The binder covered a patch of β-strands and adjoining loops on ThiS, a thiamine biosynthesis protein from Bacillota. Much of this surface was hydrophobic, with polar side chains and exposed backbone around it.

Target sequence: MKEVNIKLCIPFKSEYTNKNIKFEVESSEEFEKKLIEFFFHNNLKEMIDSKTGFIKNIFAYVCNEKVYHNIKEIKLNNKNDLTIFAYILGG

Starting minibinder, 72 residues: QFFSDRVWKALFIHGLDKAGITGFTDEDADEFVRELLEAVRKAREENPNITDVEIQMIFNREFREAVRRKNQ

The binder's first helix lay across target V62, V67, F85 and Y87, while its third ran along target C9 and F85 through L89. Nothing was tested at the bench: all structures and effects on binding were computed. Each mutant was built on, and compared with, the best design so far, called the reference.

The first mutant carried E31Q, in the binder's second helix, where the glutamate had no steady contact with the target. Predicted binding stayed about the same. Glutamine made no lasting contact either, and the edit was set aside.

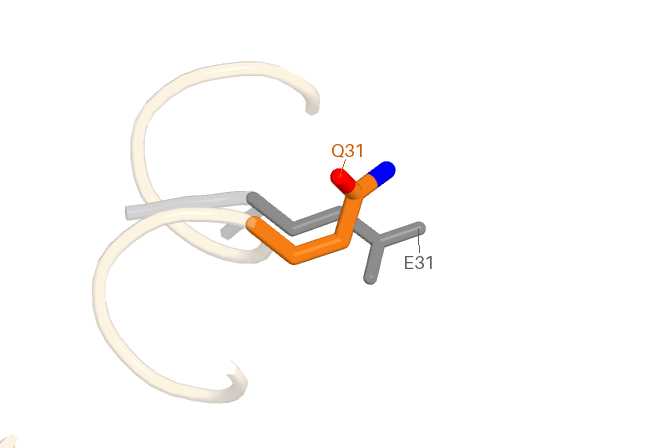
E31Q, with no target residue near enough to draw; close-ups show old side chains in gray, new ones in orange and target residues in blue. Dashes in these pictures mark polar contacts in a single prediction; some don't hold up in repeat predictions, and the text doesn't count them.

E65L replaced a glutamate in the binder's third helix that also stood clear of the target. The modelled interaction was essentially unchanged. Leucine found no partner, so its hydrophobicity presumably had nothing to offer.

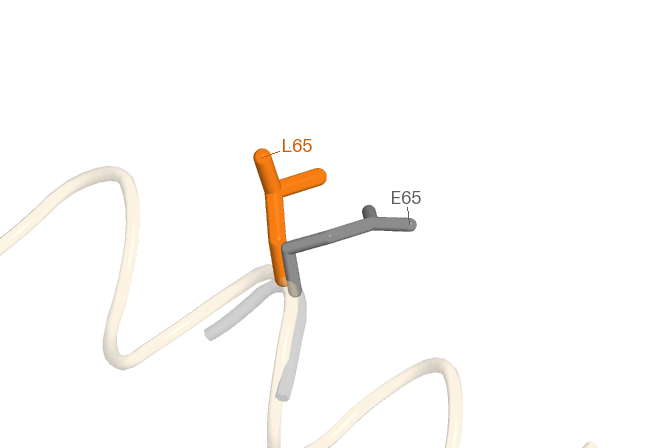
Binder edit E65L, with no target residue close enough to show.

Q56S shortened a third-helix residue that had packed against target C9, F85 and A86 and hydrogen-bonded to the backbone of C9 and A86. This was predicted to boost binding, and the mutant became the reference. Serine kept only the contact with F85. Glutamine may have crowded the site, at a cost its hydrogen bonds did not repay.

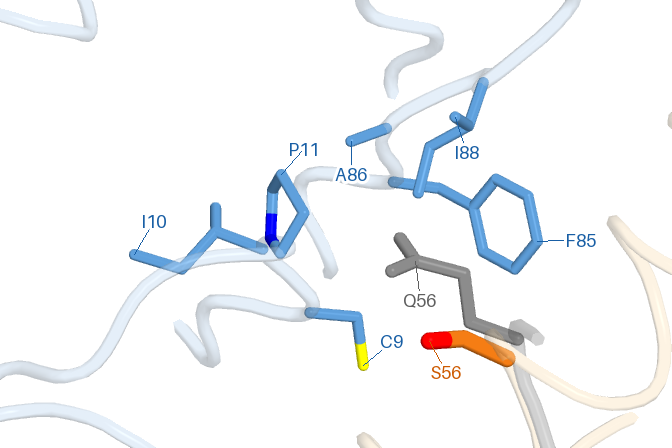
Q56S beside target C9, F85 and A86.

E65L was then tried on the new reference, where binder E65 still lacked a partner. Predicted binding held level. Leucine again made no steady contact and was not kept.

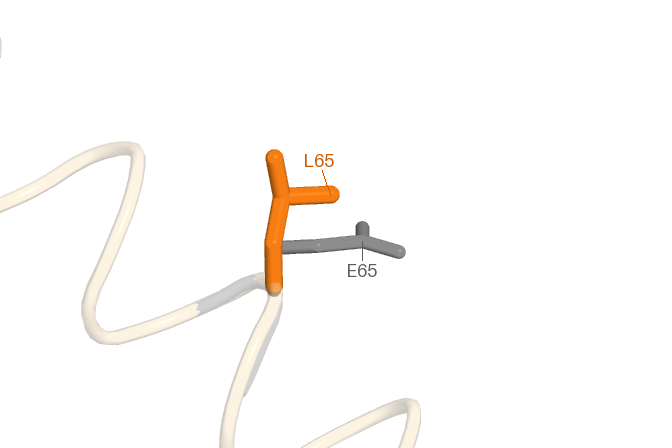
Binder edit E65L, again with no target residue in range.

The next mutant combined F2M with E31Q. Binder F2, in the N-terminal loop, had rested on target C9, while E31 had no partner. The result was a predicted gain, and both edits entered the reference. The flexible methionine settled against target F85, while Q31 remained uninvolved. Since E31Q alone had made little difference earlier, F2M was the likelier cause.

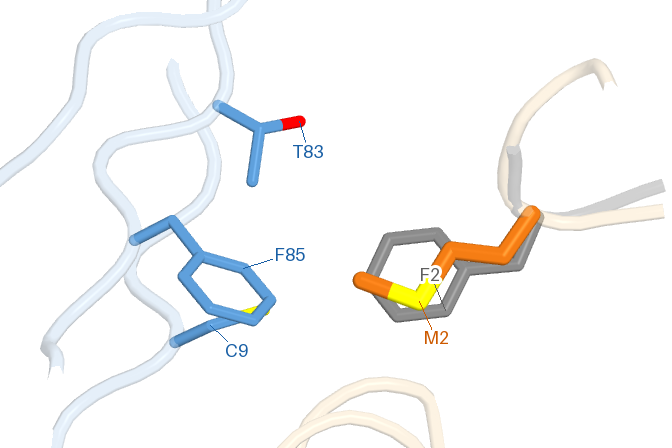
F2M near target C9, T83 and F85.

L11I altered a first-helix leucine that lay on target V62, V67 and F85, with its backbone hydrogen-bonded to Y87. The modelled interaction hardly shifted, so leucine stayed. Isoleucine preserved those contacts and added packing on Y87, though binder V7 lost touch with target V62. The site seemed to tolerate another aliphatic shape of equal size.

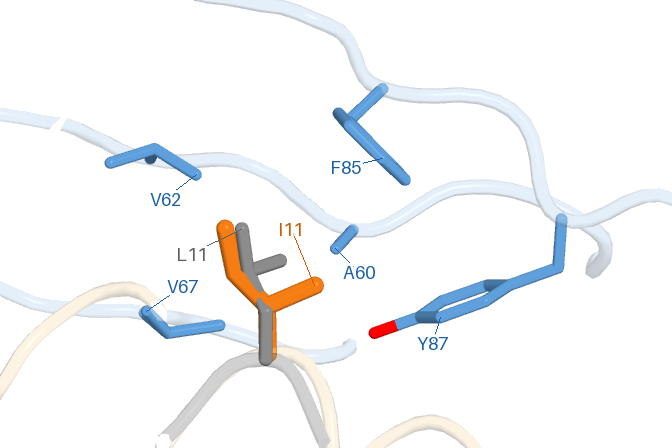
L11I among target V62, V67, F85 and Y87.

S56V enlarged the binder serine that touched target F85. It was predicted to diminish binding, and serine was retained. Valine reached both F85 and C9, and binder V53 also met C9. Both residues that reached C9 from position 56, glutamine and valine, thus fared worse than serine, suggesting that space was tight.

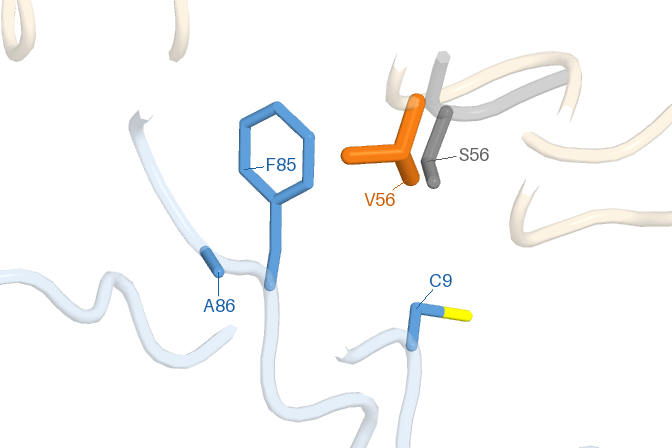
S56V beside target C9, F85 and A86.

A10M lengthened a first-helix alanine that sat against target V67. No appreciable change in binding was predicted, and alanine remained. Methionine touched target K66 as well as V67, but probably buried too little at this edge to matter.

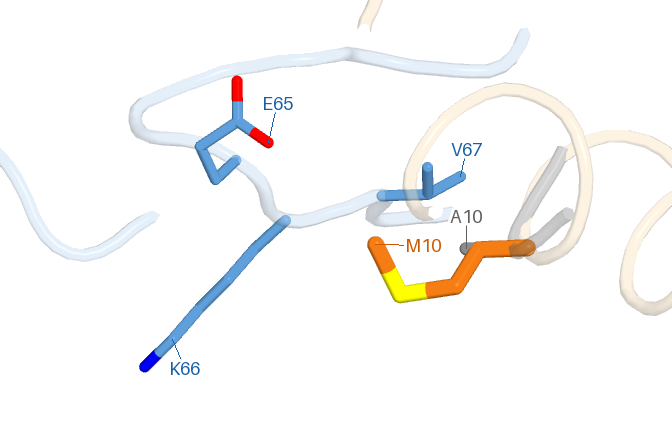
A10M near target E65, K66 and V67.

V7K and L11V came together in the first helix. Binder V7 had packed on target V62 and E65, and L11 on V62, V67 and F85. The modelled interaction got much weaker, and both edits were dropped. The lysine formed a salt bridge with target E65 and the new valine touched V67, F85 and Y87, but neither reached V62. Binder S4, H14 and K18 also lost hydrogen bonds. Poorer hydrophobic packing plausibly outweighed the charge pair, though the blame could not be divided.

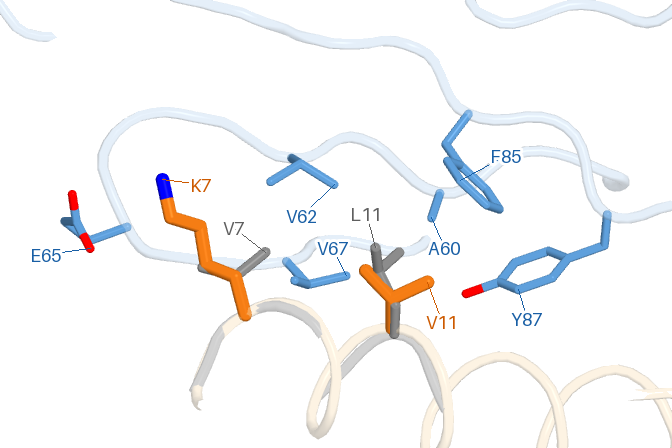
L11V and V7K facing target V62, E65, V67 and F85.

H14D changed a first-helix histidine that packed on target V67 and H69 and hydrogen-bonded to the latter. Predicted binding was comparable, leaving the reference in place. Aspartate touched V67 and Y87 and hydrogen-bonded to H69 and Y87. Those bonds perhaps just offset the cost of partly burying a charge.

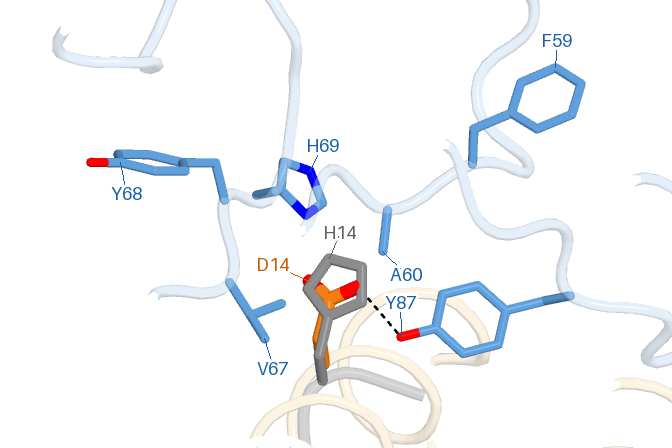
H14D among target V67, H69 and Y87.

V7N put a polar amide in place of the binder valine lying on target V62 and E65. A predicted loss followed, so valine stayed. Asparagine touched target E65 and V67 and hydrogen-bonded to the E65 backbone, but left V62. As with the lysine mutant, a polar bond appeared to be a poor trade for that hydrophobic contact.

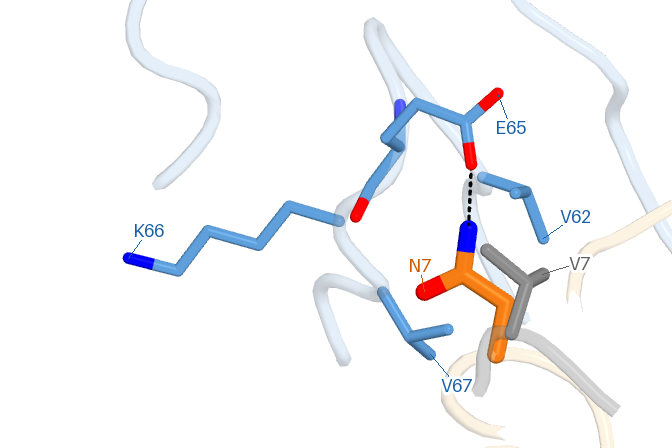
V7N near target V62, E65 and V67.

M2T replaced the loop methionine that leaned on target F85. The modelled interaction weakened, and methionine was kept. Threonine had no steady contact, and neighboring binder F3 lost its hold on F85. The short, polar side chain was probably unable to anchor the loop.

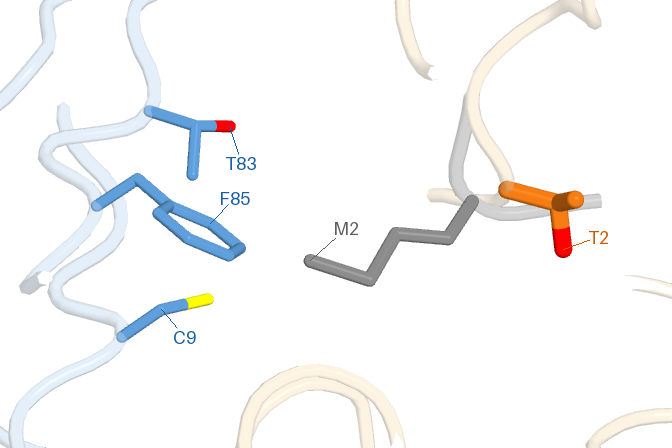
M2T near target C9, T83 and F85.

L11F introduced an aromatic ring where the binder's leucine met target V62, V67 and F85. The predicted loss was large, and the edit was discarded. Phenylalanine kept those partners and added A60 and Y87, yet in the third helix, binder M57 and R64 lost their contacts with target I88. The bulky ring may have levered that helix out of position.

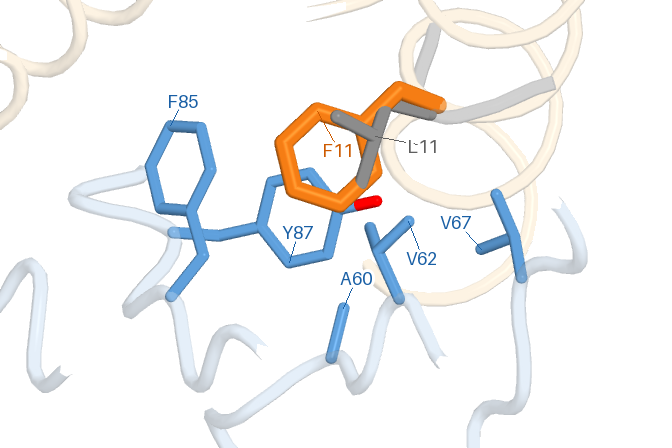
L11F among target A60, V62, V67, F85 and Y87.

H14V returned to the binder histidine on target V67 and H69, giving up its hydrogen bond. The modelled interaction got stronger, making this mutant the reference. Valine packed against V67, H69 and Y87, and binder K18 gained a hydrogen bond to the H69 backbone. Aspartate had also reached Y87 and allowed that K18 bond, so valine's advantage probably lay in being compact and nonpolar.

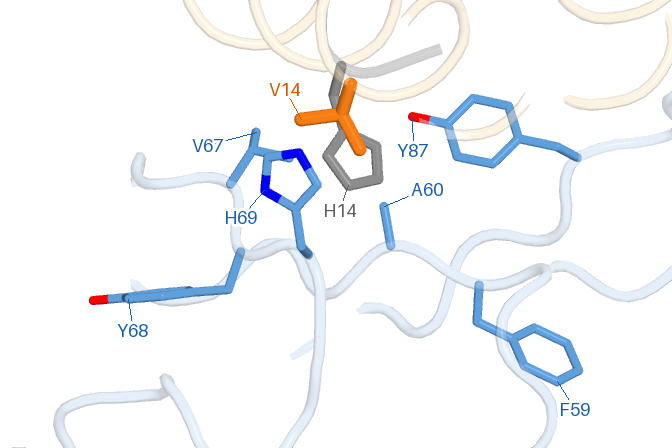
H14V among target V67, H69 and Y87.

F59I and R64E were paired in the third helix. Binder F59 had packed on target F85 and Y87, and R64 had hydrogen-bonded to the I88 backbone. Together they were predicted to diminish binding, and neither was adopted. Isoleucine held only F85, while glutamate, unable to donate a hydrogen bond, merely grazed I88. Binder L11 also slipped off target V62 and V67. Either edit could have been responsible.

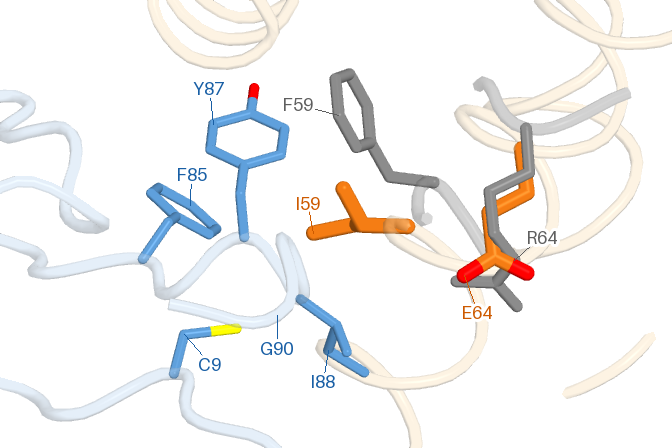
F59I and R64E near target F85, Y87 and I88.

V14W was combined with F59E. Binder V14 had touched target V67, H69 and Y87, and binder F59 had touched F85 and Y87. The outcome was a large predicted loss, and the reference stood. The binder could not be placed reliably, so there were no new contacts to interpret. An oversized tryptophan, a charge against aromatic rings, or both might have disrupted the fit.

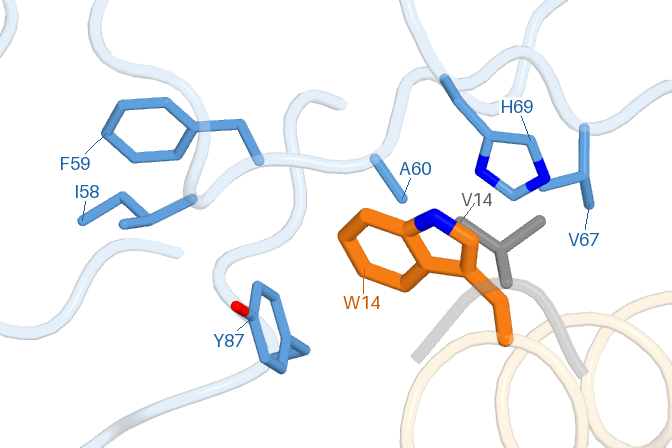
V14W with target V67, H69 and Y87.

The best design overall was the H14V mutant, which also carried F2M, E31Q and Q56S. Its interface was modelled with confidence, and its predicted binding was far stronger than that of the starting design.

Final sequence: QMFSDRVWKALFIVGLDKAGITGFTDEDADQFVRELLEAVRKAREENPNITDVEISMIFNREFREAVRRKNQ

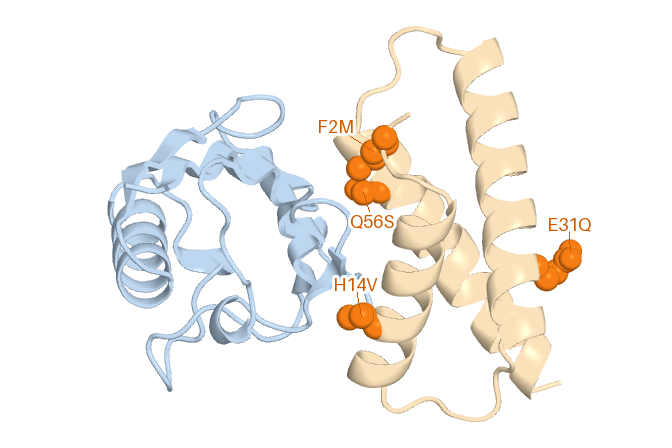
The whole final complex, with the target in pale blue, the binder in pale orange and side chains changed from the start as orange spheres.

The predictions favored well-fitted nonpolar side chains over target V62, V67, F85 and Y87: valine at binder positions 7 and 14, and leucine or isoleucine at 11. They preferred a small serine at 56 and methionine at 2, although M2 made no steady contact in the final model. Binder F59 and R64 appeared worth keeping, but were changed only alongside other edits. Binder F3 and W8 on target F85, the backbone hydrogen bonds from K18 and N60, and the D52 salt bridge to target K7 also carried the interface, though none was varied. The edits at 10, 31 and 65 offered little alone. The choices to avoid were polar residues at 7, an aromatic ring at 11, a short polar residue at 2 and added bulk at 56, even when they brought new contacts.